The starting design was a 74-residue minibinder of three helices, set against a bacterial DUF7336 domain-containing protein, whose sequence here may represent just one domain.

Target: MSKVYLLEHYYDYGEESEHQEVRELGVYSTRELAEEARDRYATLPGFRDFPLDCFYISLYTLDEDAGWEEGFHIFWR

Starting binder: QSIMEIIESMSIPELKENIAIWKARIREQNDRTLEAGEAGASDAKLRYLITFPKTYRSISRNLRRVAYEKKVAQ

Modelled complex:
């Protein structure tokens, strides 16, 4: 199974955090390559003034649908 | 009561609180999936795990959408 790693930058704004800016920065063959890219982007204008936890590295499998499960149980408190 | 009915019933302060909660849950599940991939989890386990961050991001988007809609309706 082929794994890929998506690097994204998520930034919230608005008084209620109701707006979100998403930047898709790259897709990488290994987690390490995605982390190296994150570290490069973190030094650039437009990223360096944001917290590092705005970067997300997500694992996906090639050629697979994400899938949705009806009836997910959600605890709200 | 459906997930969407729950979200649509929330007040603006509740939506703001839940946006923060679900953002943290997205981070946690994303890290869990990355950790499982690093540990060599089976293909079946990875397919199962990758559904959670995506589902949680959908919840987060709907929380933000409803918060925006209620704010502009004020």
């Amino acid at each position: 199974m082929s794994k890929v790693y998506l690097l994204e930058h998520y930034y919230d704004y608005g008084e209620e955090s109701e707006h979100q800016e998403v930047r898709e920065l790259g897709v990488y063959s290994t987690r390490e390559l995605a982390e190296e890219a994150r570290d490069r982007y973190a030094t650039l204008p437009g990223f360096r003034d944001f917290p590092l936890d705005c970067f997300y590295i997500s694992l996906y499998t090639l050629d697979e649908d994400a899938g949705w499960e009806e009836g997910f149980h959600i605890f709200w408190r | 009561q459906s997930i969407m009915e729950i979200i649509e019933s929330m007040s603006i302060p509740e939506l703001k609180e839940n946006i923060a909660i679900w953002k943290a849950r997205i981070r946690e599940q994303n890290d869990r999936t990355l950790e499982a991939g690093e540990a060599g989890a089976s293909d079946a386990k990875l397919r199962y795990l990758i559904t959670f961050p995506k589902t949680y991001r959908s919840i987060s988007r709907n929380l933000r959408r409803v918060a925006y809609e209620k704010k502009v309706a004020q």

The binder's second and third helices lay across the target's strands and neighboring loops. Binder Trp22, Met10 and several isoleucines gathered around target Trp76, while binder Lys23, Arg57, Arg64 and Lys71 paired with acidic target residues between Glu8 and Glu18. All structures and effects on binding described here were computed, not measured. Each trial was compared with the parent sequence, the best design up to that point, and every change was made in the binder.

## Trial 1: N30D

N30D was predicted to be highly advantageous and entered the parent sequence. In helix 2, binder Asn30 had hydrogen-bonded to target Ser58 and the backbone of target Ile57, whereas aspartate only grazed them. Elsewhere, binder Ile26 and Ile50 settled against target Tyr56 and Leu59, respectively. That added packing may have contributed, but the contacts at position 30 did not explain the gain.

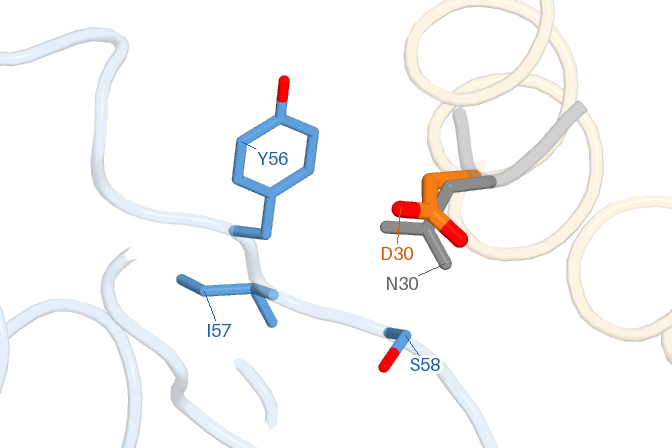
N30D beside target Tyr56, Ile57 and Ser58, with the old side chain gray, the new one orange and target residues blue. In every panel, a dashed line is a polar contact in that particular model; the text follows the consensus of the predictions, so the two can differ.

## Trial 2: R25K/D30N

Computed binding went down sharply with R25K/D30N. Binder Arg25 had hydrogen-bonded to the backbone of target Arg77, but lysine found no lasting partner. Binder Asn30 regained its bond to target Ser58, while binder Ile50 left target Leu59. Undoing the previous change could account for the loss, so the lysine's share was unclear.

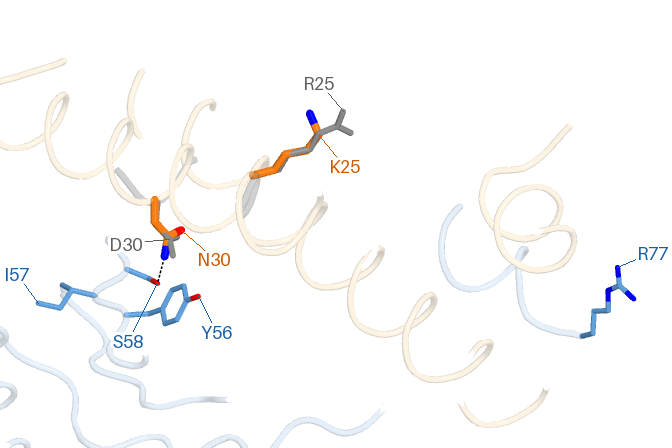
R25K/D30N with target Tyr56, Ile57, Ser58 and Arg77.

## Trial 3: R27Y/D30V

R27Y/D30V was expected to hurt badly. Binder Arg27 had hydrogen-bonded to the target backbone at Asp53 and Phe55, an arrangement that a tyrosine hydroxyl would struggle to copy, and valine removed the polar group at position 30. The variant could not be placed reliably on the target, leaving both explanations tentative.

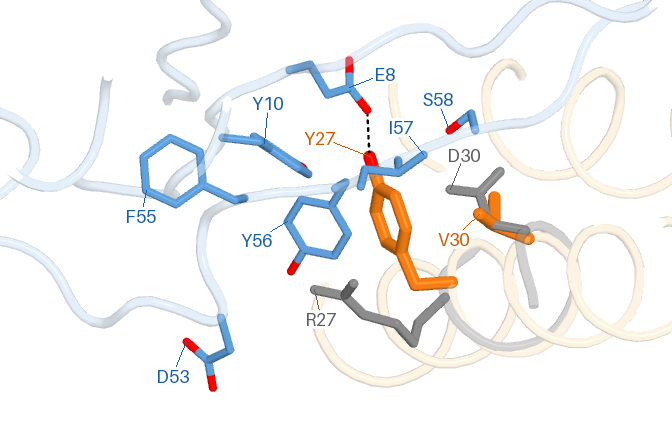
R27Y/D30V near target Asp53, Phe55, Tyr56, Ile57 and Ser58.

## Trial 4: A67K

A67K, in helix 3, was predicted to be severely damaging. Binder Ala67 had only brushed target Glu18. Lysine might seem a natural partner for that acid, but no dependable binding arrangement emerged, and the contacts gave no reason why.

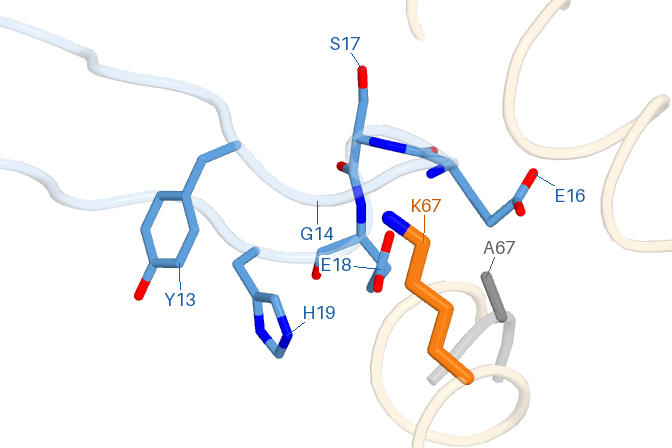
A67K, laid onto the earlier design's pose, near target Glu16, Ser17, Glu18 and His19.

## Trial 5: L34V/R57H

With L34V/R57H, computed binding fell steeply. Binder Leu34 had rested against target Tyr5, Arg31 and Ile57, and binder Arg57 had hydrogen-bonded to target Tyr10. Both replacements were shorter and may have failed to reach these partners, although the modelled complex was too uncertain to show this.

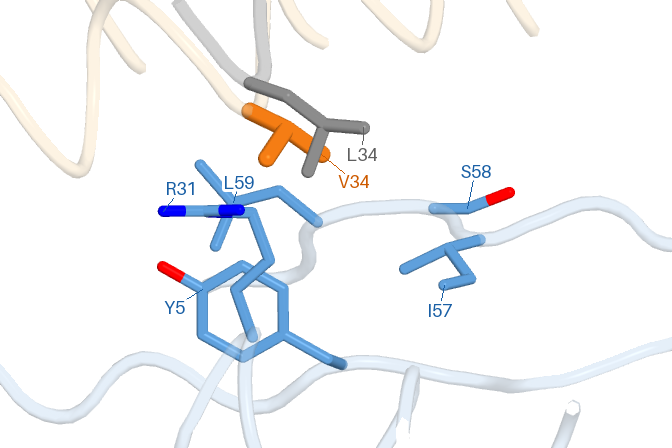
L34V with target Tyr5, Arg31 and Ile57.

## Trial 6: W22F/K54I

W22F/K54I was expected to hurt. Like the residues they replaced, binder Phe22 touched target Trp76 and binder Ile54 touched target Tyr60. A few contacts formed elsewhere, but binder Ile50 slipped off target Leu59. The smaller ring at position 22 or the lost charge at position 54 could have been responsible.

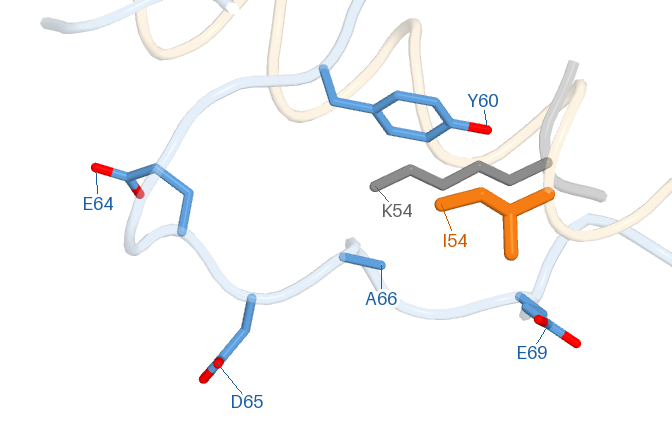
K54I near target Tyr60, Glu64, Asp65 and Ala66.

## Trial 7: D43Y/R57W

D43Y/R57W sent computed binding far down. Binder Asp43 had touched target Met1, and binder Arg57 had bonded to target Tyr10. Bulky rings may have fitted poorly at these polar positions in helix 3, but the variant's placement was too doubtful to reveal new contacts.

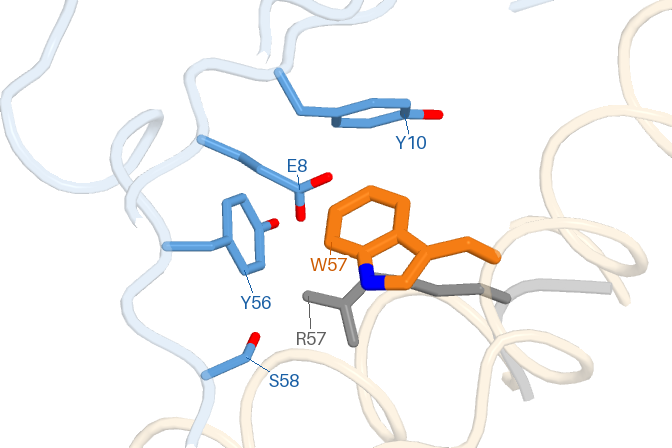
R57W with target Glu8, Tyr10, Tyr56 and Ser58.

## Trial 8: W22Y

On its own, W22Y was predicted to be very damaging. Binder Trp22 had lain against target Trp76, whereas tyrosine kept no stable contact with the target. Together with the phenylalanine variant, this suggested that an aromatic ring was not enough and that the site preferred tryptophan's broad, largely nonpolar face.

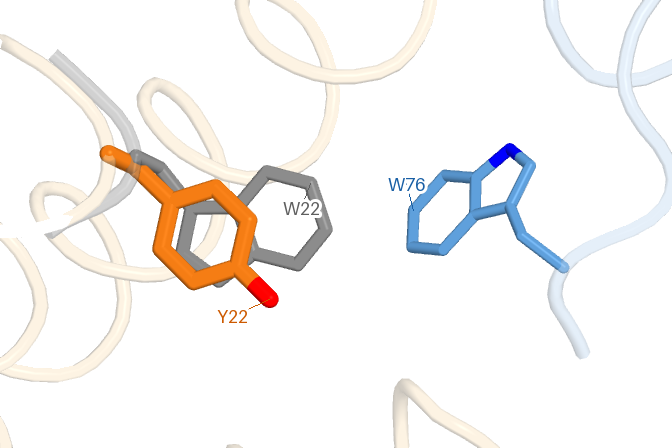
W22Y beside target Trp76.

## Trial 9: D30N/G37D

Computed binding went up with D30N/G37D, and both changes were carried forward. Binder Gly37 had offered only a backbone hydrogen bond to target Lys3. Aspartate formed a salt bridge with that lysine, hydrogen-bonded to target Tyr5 and touched target Leu59. Binder Asn30 recovered its bonds to target Ile57 and Ser58, and binder Glu38 paired with target Arg31.

The new parent sequence differed from the starting design only by G37D, which isolated that change as beneficial. A carboxylate probably suited this spot because it could engage a positive charge and a hydroxyl at once.

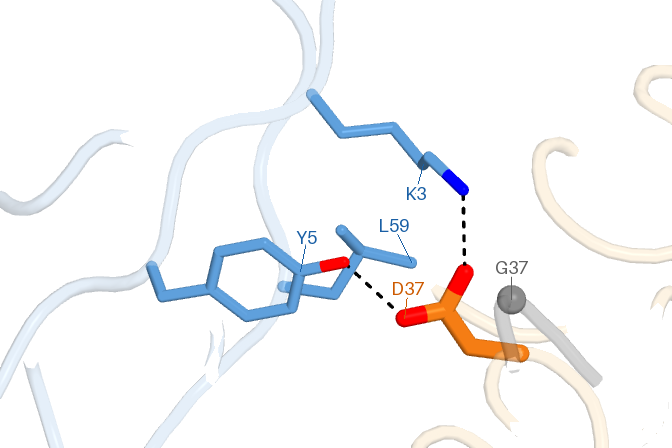
G37D with target Lys3, Tyr5 and Leu59.

## Trial 10: I26K/K71H

I26K/K71H was predicted to be damaging. Binder position 26 made only glancing contact with the target before and after. Binder Lys71 had formed salt bridges with target Glu15 and Glu18, which histidine exchanged for packing and a hydrogen bond to target Glu16. A mostly neutral side chain probably matched this acidic loop less well, though I26K may also have contributed.

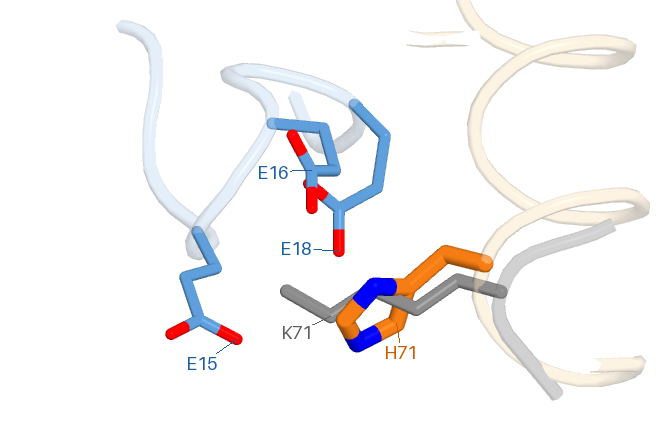
K71H with target Glu15, Glu16 and Glu18.

## Trial 11: T51A/P53Y

T51A/P53Y was expected to help, and the pair joined the parent sequence. Binder Thr51 and Pro53 had made little contact with the target. Now alanine fitted against target Phe72, and tyrosine lay against target Ser58 and Tyr60. Binder Lys54 and Tyr56 also gained packing, although helix 2 gave up some hydrogen bonds. Alanine favors a helix more than threonine does, and proline tends to disrupt one, so either change may also have steadied helix 3.

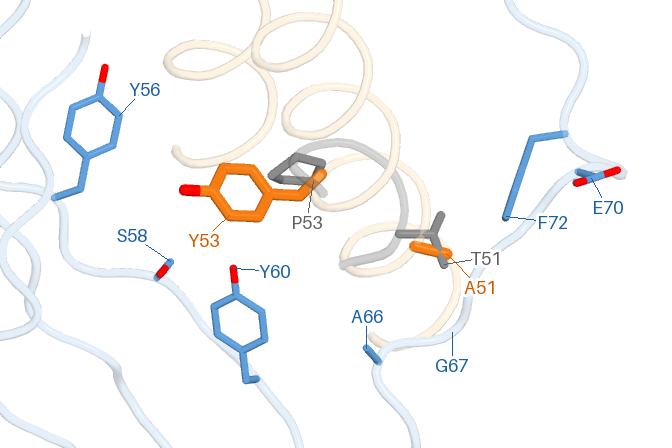
T51A/P53Y near target Ser58, Tyr60, Ala66 and Phe72.

## Trial 12: I19R

I19R lowered computed binding. Binder Ile19 had touched target Ser17, and the arginine instead formed a salt bridge with target Asp12. However, binder Arg64 lost its own bridge to that aspartate, and binder Arg57 lost its hydrogen bond to target Tyr10. The new charge appeared to compete for a partner already in use.

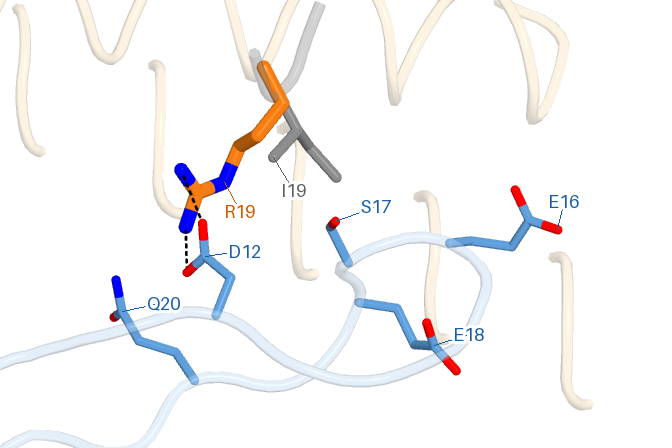
I19R near target Asp12, Ser17 and Glu18.

## Trial 13: R25G/L34F

R25G/L34F was expected to hurt. Glycine removed the contacts between binder Arg25 and target Arg77 and may have loosened helix 2. Binder Phe34 reached beyond leucine's contacts to target Ile57, Ser58 and Leu59, but binder Asp37 lost its hydrogen bond to target Tyr5. The larger ring may have gained its packing at a neighbor's expense, though the two changes were not tested separately.

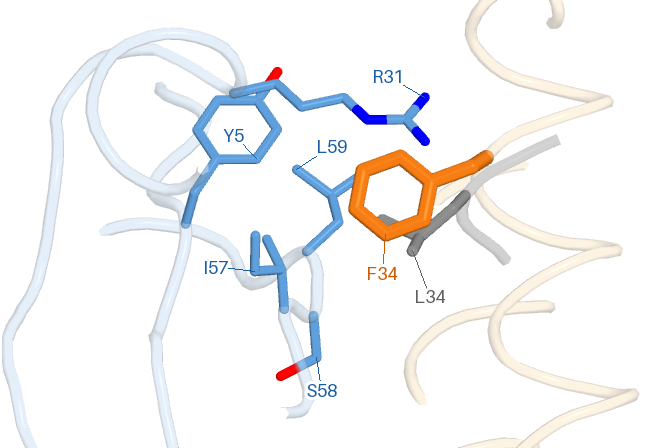
L34F with target Tyr5, Arg31, Ile57, Ser58 and Leu59.

## Trial 14: I6L/F52M

I6L/F52M was predicted to be tolerated, with no clear gain, so the parent sequence was retained. Binder Leu6 lost isoleucine's contact with target Trp76, and binder Met52 met target Phe75 where phenylalanine had met target Phe72 and Ile74. Other binder residues also left target Trp76 or gained target Phe75, suggesting a roughly even exchange of nonpolar contacts.

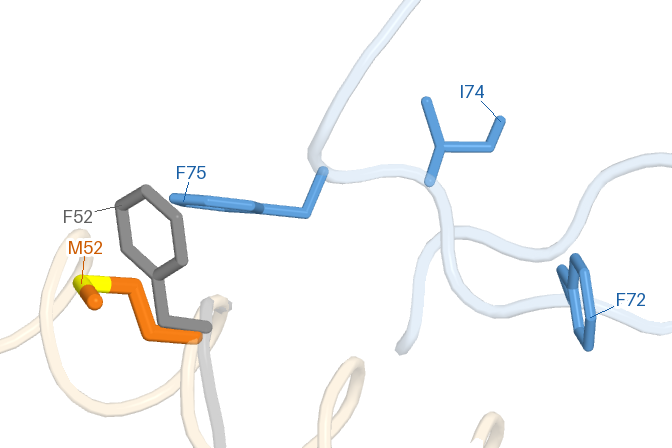
F52M with target Phe72, Ile74 and Phe75.

## Trial 15: W22V/R57Y

A large drop in computed binding followed W22V/R57Y. Binder Val22 lost tryptophan's hold on target Ile74 and Trp76, and the isoleucines of helix 1 lost those contacts too. Binder Tyr57 still touched target Tyr10 but lacked arginine's hydrogen bond to it and salt bridge to target Glu8. Either loss could have been costly.

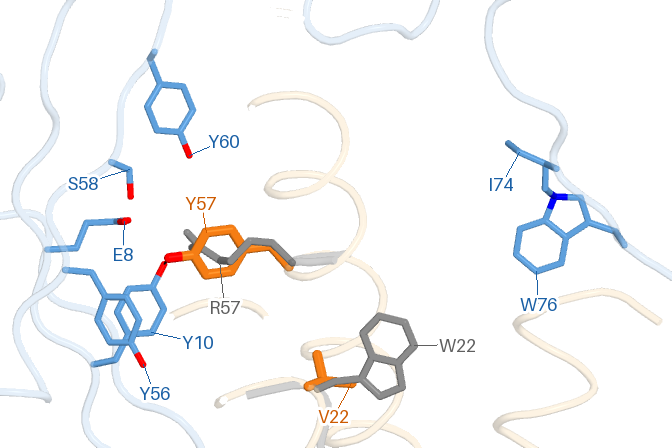
W22V/R57Y with target Glu8, Tyr10, Ile74 and Trp76.

## Trial 16: K16M/A51I

K16M/A51I was predicted to be damaging. Binder Met16 stayed against target Glu16 but lacked lysine's hydrogen bond to the backbone of target Glu15. Binder Ile51 lost alanine's contact with target Phe72, and helix 1 again lost packing. The missing charge, the branched side chain or both may have been to blame.

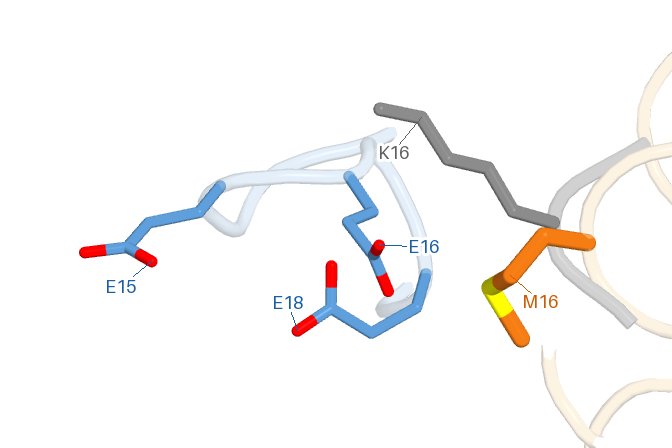
K16M with target Glu15, Glu16 and Glu18.

## The final design and the target's preferences

The best design came from trial 11 and carried G37D/T51A/P53Y relative to the start. Its predicted binding was far better than the starting design's, and its interface was modelled with confidence.

Final binder: QSIMEIIESMSIPELKENIAIWKARIREQNDRTLEADEAGASDAKLRYLIAFYKTYRSISRNLRRVAYEKKVAQ

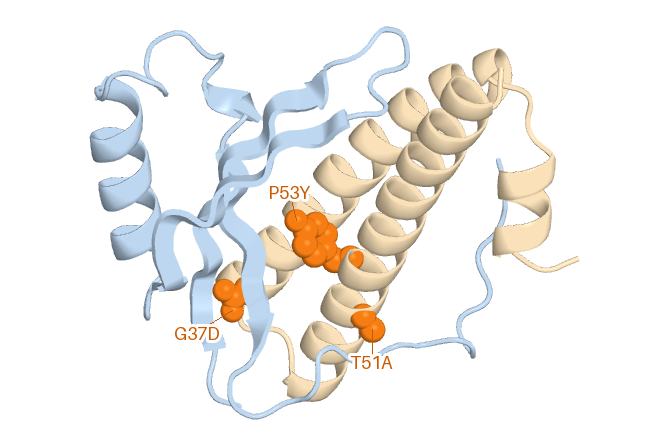
The final complex, with the target pale blue, the binder pale orange and the side chains changed by G37D/T51A/P53Y as orange spheres.

The predictions favored a binder that matched each region of the target in kind. Target Ile74 and Trp76 called for nonpolar cover from binder Trp22 and the surrounding isoleucines. Target Lys3 and Tyr5 suited aspartate at binder position 37. The acidic target stretch from Glu8 to Glu18 suited long, positive side chains at binder positions 16, 23, 57, 64 and 71, while binder Arg27 and Asn30 bonded to target backbone. In helix 3, a small residue at 51 and an aromatic one at 53 were favored as a pair.

The predictions argued against replacing binder Trp22, and every variant lacking binder Arg57 fared much worse, although each carried a second change. They also disfavored extra positive charge at binder positions 19 and 67, despite the acids nearby. On this target, a new contact was best weighed against the existing contacts it might displace.